Biochemist: The target is an EVE domain-containing protein from Actinomycetes.

Target sequence: MSRGWLGVVSAEHVARGVGLGIAQINHGKRGPLARMRSGDTLVYYSPTVTRGVADNYRSFTAIGTFPDDDIWQTDEGSFRPFRRRIDYLASKPVPLTELRSRLALTSAPGWGHQLRFGLIPLDADDVKTLRGTMTS

Starting minibinder: MSRLEKLMLAALENVLTQHAQRLPVESFGRIRRRYLRRVRREGLTDPRALERAARRAVEEVLREDQ

Backbone model:
């Protein structure tokens, strides 16, 4: 069965990924990308617009599906992140405050501590709610 | 991902970085589609030609949004 995932990425990096049609998470690590399969849904949550700049943005910023399992590493530069193709849906950012009580993930006290993992599973009902809200 | 596909992505990424201040987020999909269509139609494989195609896609989309 297809799974849902929440990836934690700044809005600036999400916008870049959307423009390129790629997914990159957890600072370009391969492992988190390998947990997801073709057909899975990835939703991005952006605590900030710019990485490392506390601005309380806290929004869901993109949603897409993986068309295949291909993972590659960029060939040049000192950084060389791992990436996957992803088919992004046309969507709009939705603030956390609009969804907090409507998602199982965000309804629990202390849910934000999970964000430090960078990639968190979403249950099917949360995926449905996020898709419906972000693509309406 | 093939070597050509990686070059195509690198060229697009470089150009998007150069124009980041001018580009609304909602235009990225249109730019990418236009760029890929031209690259395929013209059989472009050279990094400089790929960057020129990416810059052209950016300018065309910005003009359409005027």
């Amino acid at each position: 069965m297809s799974r849902g995932w929440l990836g934690v990425v700044s809005a600036e990096h999400v916008a870049r990924g959307v423009g390129l049609g790629i997914a990159q998470i957890n600072h370009g690590k391969r492992g988190p990308l390998a947990r997801m399969r073709s057909g899975d849904t990835l939703v991005y949550y952006s605590p900030t617009v710019t990485r490392g700049v506390a601005d309380n943005y806290r929004s869901f910023t993109a949603i897409g599906t993986f068309p295949d399992d291909d993972i590659w590493q960029t060939d040049e530069g000192s950084f060389r992140p791992f990436r996957r193709r992803i088919d992004y849906l046309a969507s709009k950012p939705v603030p956390l405050t609009e969804l907090r009580s409507r998602l199982a993930l965000t309804s629990a006290p202390g849910w934000g501590h999970q964000l430090r993992f960078g990639l968190i599973p979403l249950d099917a009902d949360d995926v449905k709610t996020l898709r419906g809200t972000m693509t309406s | 991902m093939s070597r050509l596909e990686k070059l195509m992505l690198a060229a697009l990424e470089n150009v998007l970085t150069q124009h980041a201040q001018r580009l609304p987020v909602e235009s990225f999909g249109r730019i990418r589609r236009r760029y890929l269509r031209r690259v395929r139609r013209e059989g472009l494989t050279d990094p400089r030609a790929l960057e020129r195609a990416a810059r052209r896609a950016v300018e065309e989309v910005l003009r359409e949004d005027q």

Structural biologist: All the structures and binding outcomes here are computed predictions, not measurements.

Biochemist: If we introduce K6A+L9F+L16E+F28L, should we expect the binder to improve?

Structural biologist: Binder K6 touches target W72 and forms a salt bridge with D75. L9 rests on target L20, I22 and W72, L16 on G19, and F28 on A15 and G19. No, expect a steep decline. No reliable binding mode emerges, perhaps because hydrophobic contacts are reshaped as a salt bridge disappears. The starting design remains the parent sequence.

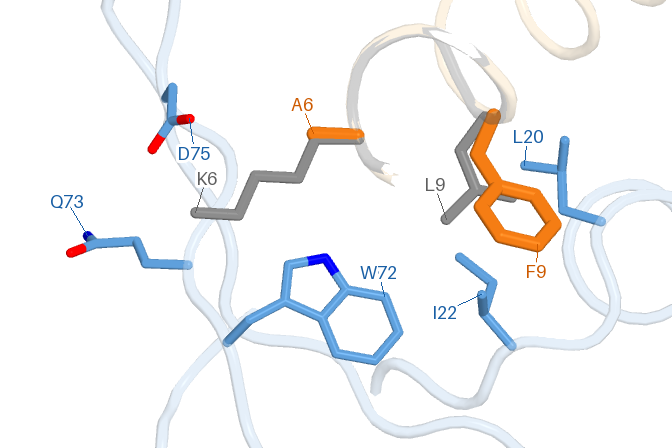
L9F+K6A overlaid on the earlier pose near target L20, W72 and D75, with old side chains gray, new ones orange and target residues blue. The close-ups each come from a single predicted structure, whose polar contacts are dashed; the text counts only contacts that most of the models share.

Biochemist: Is E5P+V25M+F28A+R32M predicted to bind worse than the parent sequence?

Structural biologist: E5 pairs with target R85, V25 and F28 meet target A15, and R32 hydrogen-bonds to the target's L20 backbone. Yes, it is predicted to be far worse, with no convincing placement. Proline may disturb the first helix, and methionine cannot replace arginine's hydrogen bond.

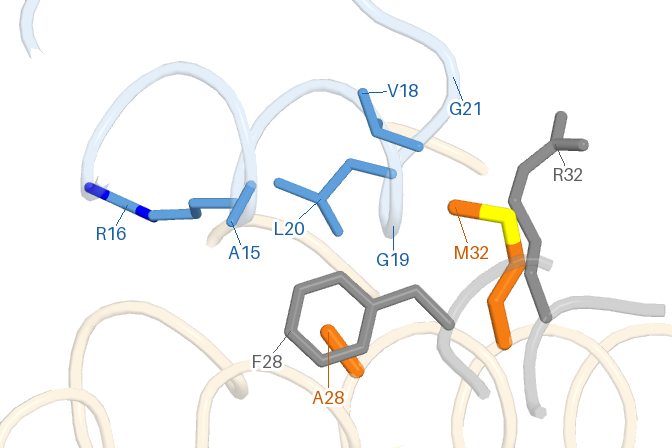
R32M+F28A beside target A15, G19, L20 and G21.

Biochemist: Can you tell me whether P24R+F28Y+R40A+L62I improves or worsens predicted binding?

Structural biologist: Only F28 has consistent contacts, with target A15 and G19. Predicted binding improves greatly, and this becomes the parent sequence. Y28 keeps both contacts and adds target R16. Binder E13 gains a salt bridge to that arginine and L16 reaches target L20, while K6 loses its bridge. Tyrosine's hydroxyl may suit this polar edge, though the other mutations could also contribute.

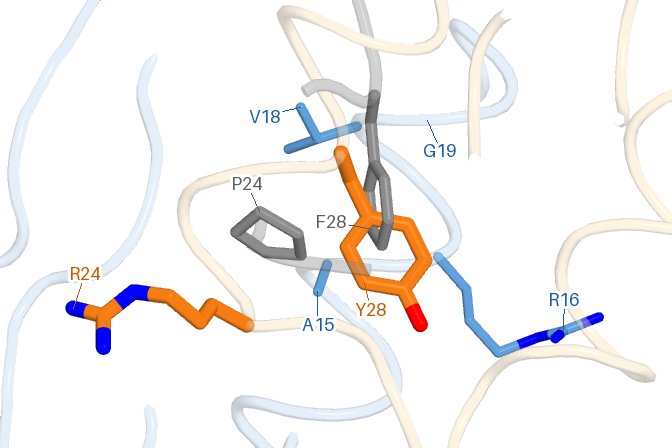
F28Y+P24R with target A15, R16 and G19.

Biochemist: Should we expect M1F+E5Y+L12I+T17E to improve on that?

Structural biologist: M1 touches target W72, E5 pairs with target R85, L12 lies against target L20, and T17 hydrogen-bonds to target R16. No, expect a large decline, with no dependable pose. Tyrosine cannot keep the salt bridge, and the reshaped hydrophobic side chains may fit poorly.

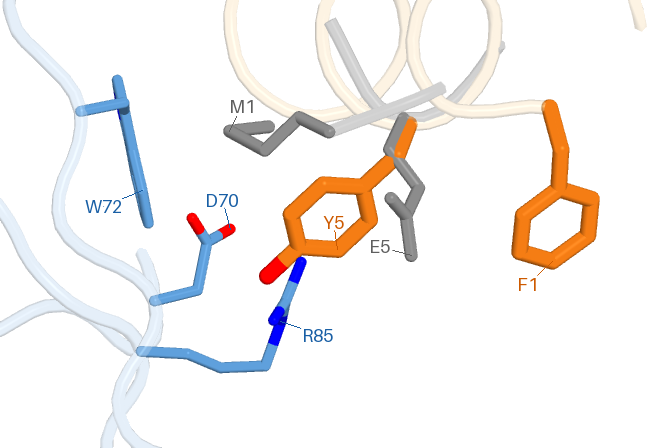
M1F+E5Y on the earlier pose, near target D70, W72 and R85.

Biochemist: Is L9A+T17L+Y28F+G29E worse than the parent sequence?

Structural biologist: L9 contacts target L20, T17 and Y28 both engage target R16, and G29 grazes target V18. Yes, predicted binding is much worse, and the placement is uncertain. Removing two hydroxyls near target R16 might matter, as might the smaller side chain at binder position 9.

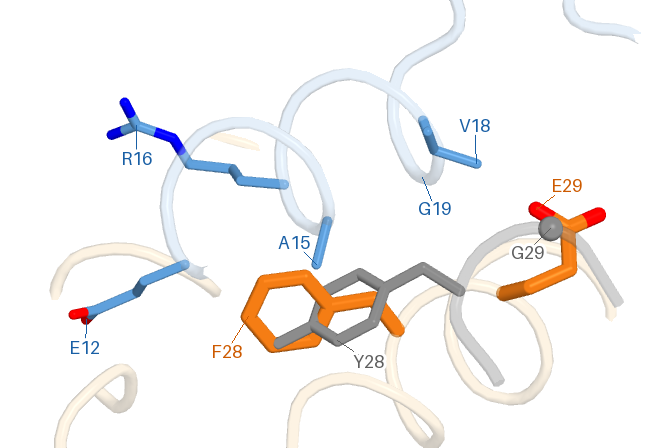
Y28F+G29E beside target A15, R16 and V18.

Biochemist: Does T17H+Y28I+G29H improve or worsen things?

Structural biologist: T17 hydrogen-bonds to target R16, Y28 covers target A15, R16 and G19, and G29 sits by target V18. It worsens predicted binding sharply, leaving no clear pose. Isoleucine probably cannot cover what the ring does, and the histidines may crowd their neighbors.

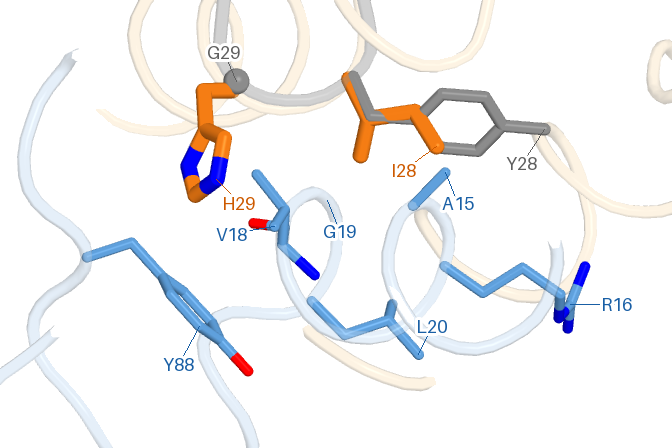
Y28I+G29H on the earlier pose, near target A15, R16, V18 and G19.

Biochemist: If we introduce L9E+L12R+V25L, should we expect a gain?

Structural biologist: L9 and L12 both lean on target L20, and V25 on target A15. No, expect a large loss, with no credible complex. Placing two charged side chains around a hydrophobic leucine is the likeliest problem, so this round says little about V25L itself.

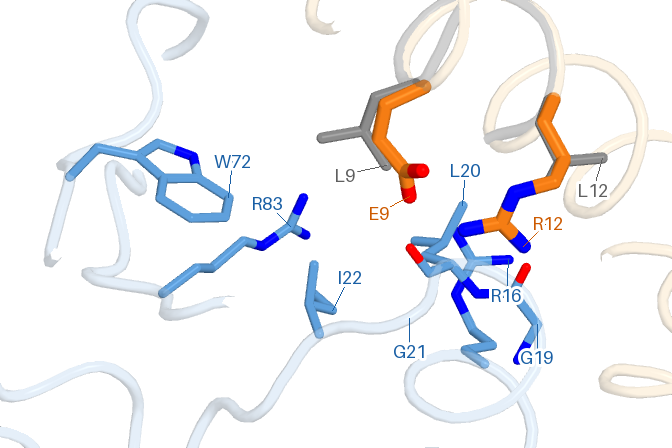
L12R+L9E on the earlier pose, around target L20, I22 and W72.

Biochemist: Is the M1F+L12F+E13I+Y28W variant worse at binding?

Structural biologist: M1 meets target W72, L12 target L20, and Y28 the helix around target A15, while E13 forms salt bridges with target R16 and R83. Yes, it is predicted to be far worse. The binder docks differently: F1 meets target V53 and D55, I13 meets target A11, E12, V49 and Y57, W28 keeps only target A15, and F12 has no lasting partner. Losing the glutamate may remove an anchor for the original orientation.

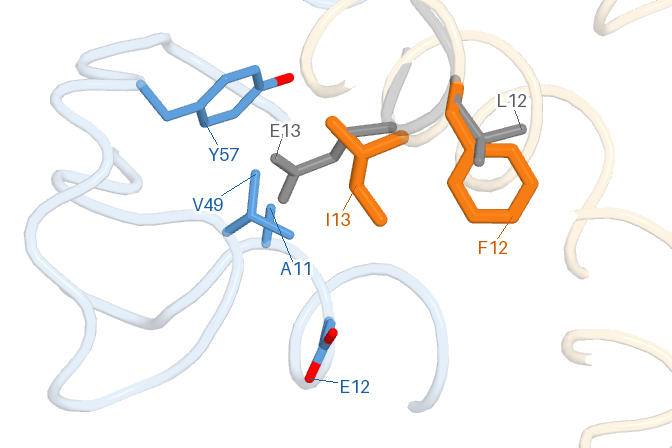
E13I+L12F near target A11, E12, V49 and Y57, with the old binder overlaid on the new pose.

Biochemist: Can you tell me whether K6N+Y28I+R32L helps or hurts?

Structural biologist: K6 now has no stable contact, Y28 lies along the target helix, and R32 covers target G19 through G21, bonding to the L20 backbone. It hurts predicted binding badly, and no pose is trustworthy. The second helix plausibly suffers from losing both its aromatic ring and that hydrogen-bond donor.

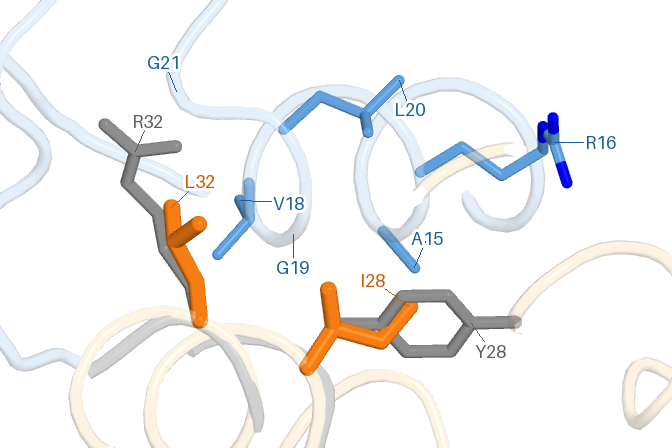
R32L+Y28I on the earlier pose, beside target A15, G19, L20 and G21.

Biochemist: Should E5Q+E13M+T17D+Y28V improve the binder?

Structural biologist: E5 pairs with target R85 and E13 with target R16 and R83, while T17 and Y28 also contact R16. No, expect a major decline, without a well-defined complex. Both glutamates lose their charge, and the new aspartate apparently cannot compensate. The lost ring may add to the cost.

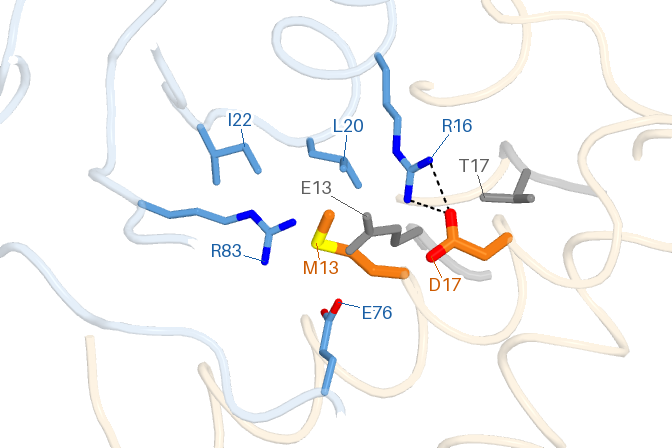
E13M+T17D with target R16, L20 and R83.

Biochemist: Is L9A+T17I+A40R worse than the parent sequence?

Structural biologist: L9 touches target L20, T17 bonds to target R16, and A40 has no regular partner. Yes, modelled binding is far worse, with the placement unresolved. A40R only restores the starting residue, so I suspect the reduced packing and the missing hydrogen bond together.

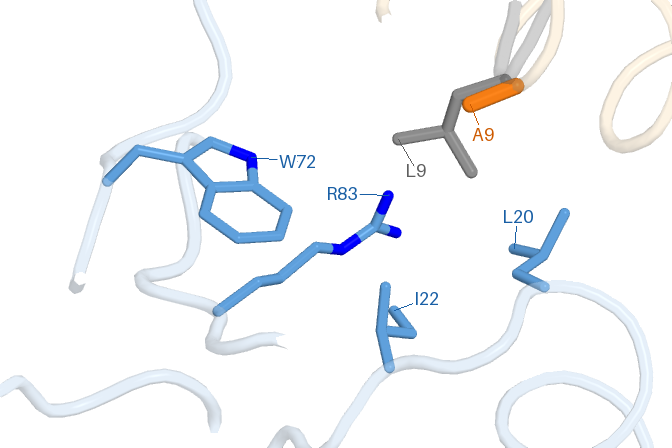
L9A on the earlier pose, near target L20, I22 and W72.

Biochemist: Does L9R+L16I+Y28F+R32P improve or worsen binding?

Structural biologist: L9, L16 and R32 surround target L20, with Y28 alongside on target A15, R16 and G19. It greatly worsens predicted binding, and no reliable arrangement appears. Arginine brings charge to a hydrophobic contact, while proline removes a hydrogen-bond donor and probably distorts the second helix.

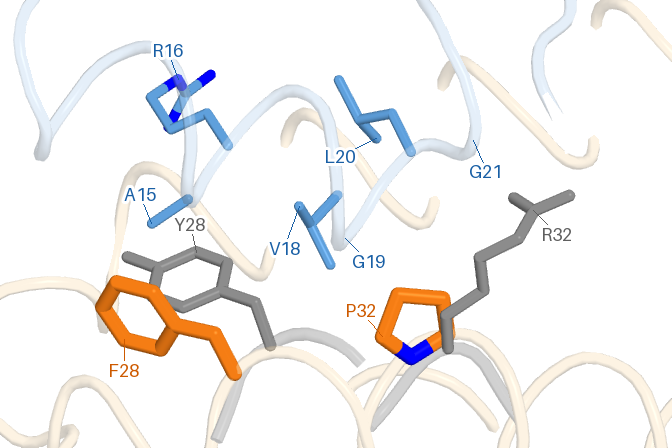
Y28F+R32P on the earlier pose, beside target R16, G19, L20 and G21.

Biochemist: With E5K+K6G+L9F, should we expect improvement?

Structural biologist: E5 pairs with target R85, K6 has no persistent contact, and L9 rests on target L20. No, expect a steep drop, with no convincing pose. Lysine may repel the target arginine, glycine may loosen the helix, and phenylalanine may be too bulky.

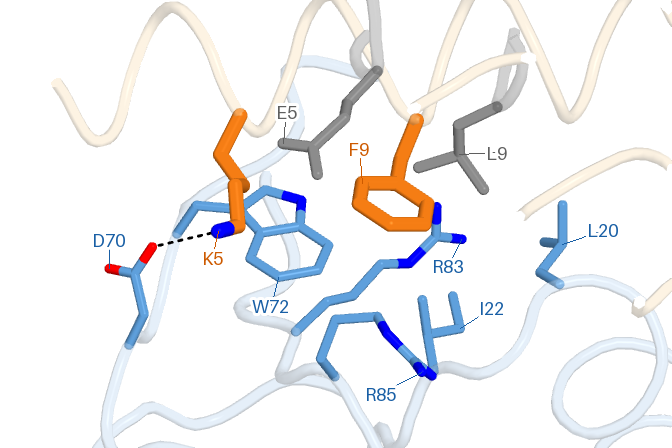
L9F+E5K with target L20, I22, W72 and R85.

Biochemist: Is K6I+E13V+R33Q worse at binding than the parent sequence?

Structural biologist: Only E13 consistently engages the target, bridging its R16 and R83 and touching its L20. Yes, it is predicted to be much worse, with no settled placement. This points more directly to the glutamate's salt bridges, though valine's poor helix propensity or the accompanying mutations could matter too.

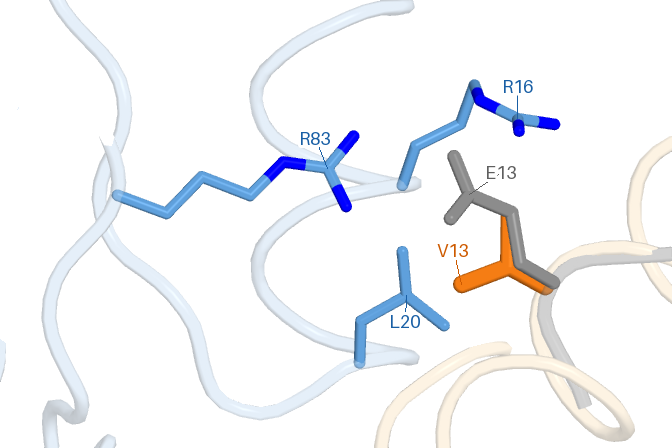
E13V on the earlier pose, near target R16, L20 and R83.

Biochemist: Can you tell me which way L9G+L12Q+V25I moves binding?

Structural biologist: Both leucines contact target L20, and V25 contacts target A15. It worsens predicted binding. G9 only brushes target L20, Q12 lies against it and hydrogen-bonds to the target's G19 backbone, and I25 reaches target A11 as well as A15. Those additions may partly offset the lost leucine at position 9, which could explain a milder decline than in the L9A rounds.

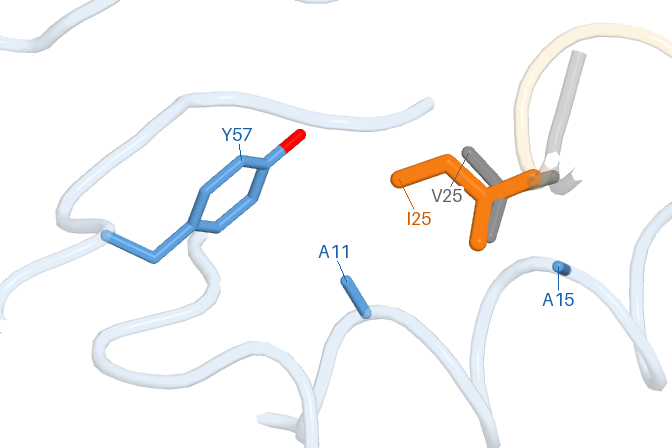
V25I beside target A11, A15 and Y57.

Biochemist: If we introduce V25L+E26G+V61I, should we expect the binder to improve?

Structural biologist: V25 touches target A15, E26 skims target P93, and V61 has no stable target contact. Yes, a large improvement is expected, and this becomes the parent sequence. L25 spans target A11, E12 and A15, while G26 and I61 make no lasting contacts. Leucine's longer reach plausibly covers more of the target helix, although its effect is not isolated. It also appears in round seven, where the charged mutations may mask a benefit.

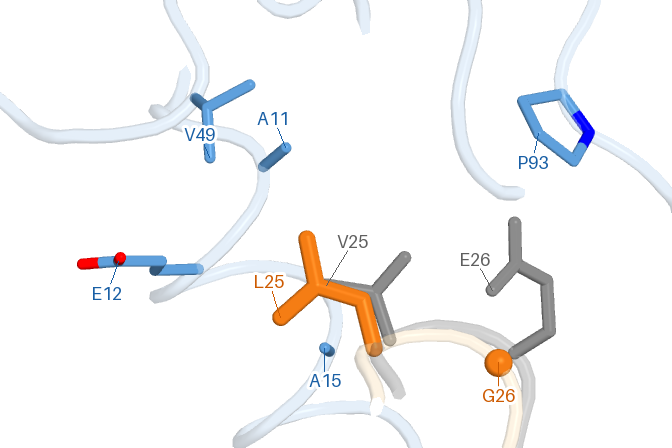
V25L+E26G with target A11, E12, A15 and P93.

Biochemist: Is L9A+A11V+Y28F+A40R worse than this new parent sequence?

Structural biologist: L9 contacts target L20 and I22, and Y28 target A15, R16 and G19. Binder A11 and A40 have no regular target partners. Yes, predicted binding is far worse, without a dependable pose. Trimming the leucine while reversing two mutations from round three may weaken both helices' contacts, so the parent sequence stays.

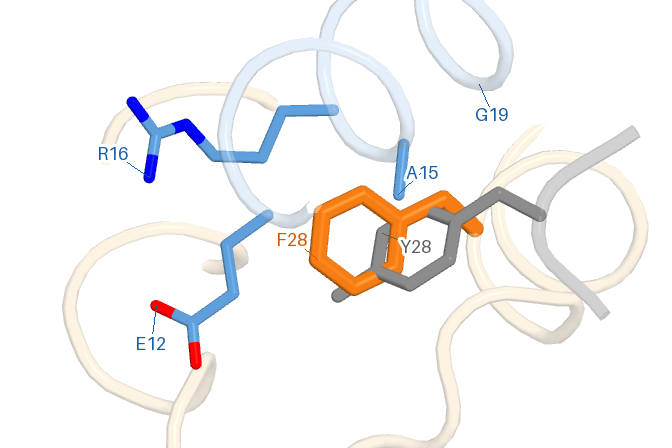
Y28F beside target E12, A15, R16 and G19.

Biochemist: Which design comes out best overall?

Structural biologist: The best predicted binder carries P24R+V25L+E26G+F28Y+R40A+V61I+L62I, from rounds three and sixteen. It ranks far above the start, with a confidently modelled interface.

Final sequence: MSRLEKLMLAALENVLTQHAQRLRLGSYGRIRRRYLRRVAREGLTDPRALERAARRAVEEIIREDQ

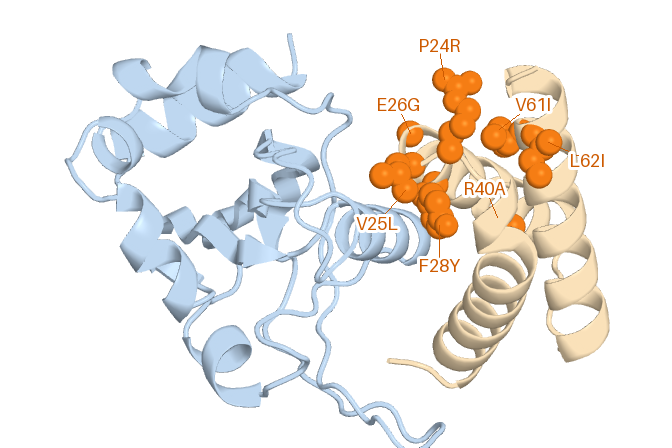
The whole final complex, with the target pale blue, the binder pale orange and side chains that differ from the start as orange spheres.

Biochemist: What does this target want from a binder?

Structural biologist: The predictions favor leucines at binder positions 9, 12 and 16 around target L20, bordered by polar partners for the target's arginines: E13 for R16 and R83, E5 for R85, and T17 for R16. Binder M1 adds contact with target W72 and a backbone hydrogen bond to D70.

On the second helix, they favor leucine at 25 and tyrosine at 28, covering the surface around the target's small A11, A15 and G19, and arginine at 32 to bond with the target's L20 backbone.

They disfavor variants that shrink or charge the leucine cluster, remove the interface glutamates, put proline in a helix, or replace the tyrosine. Because the mutations come in groups, each preference is an inference. Both predicted gains leave the first helix's sequence intact and modestly enlarge a contacting side chain on the second.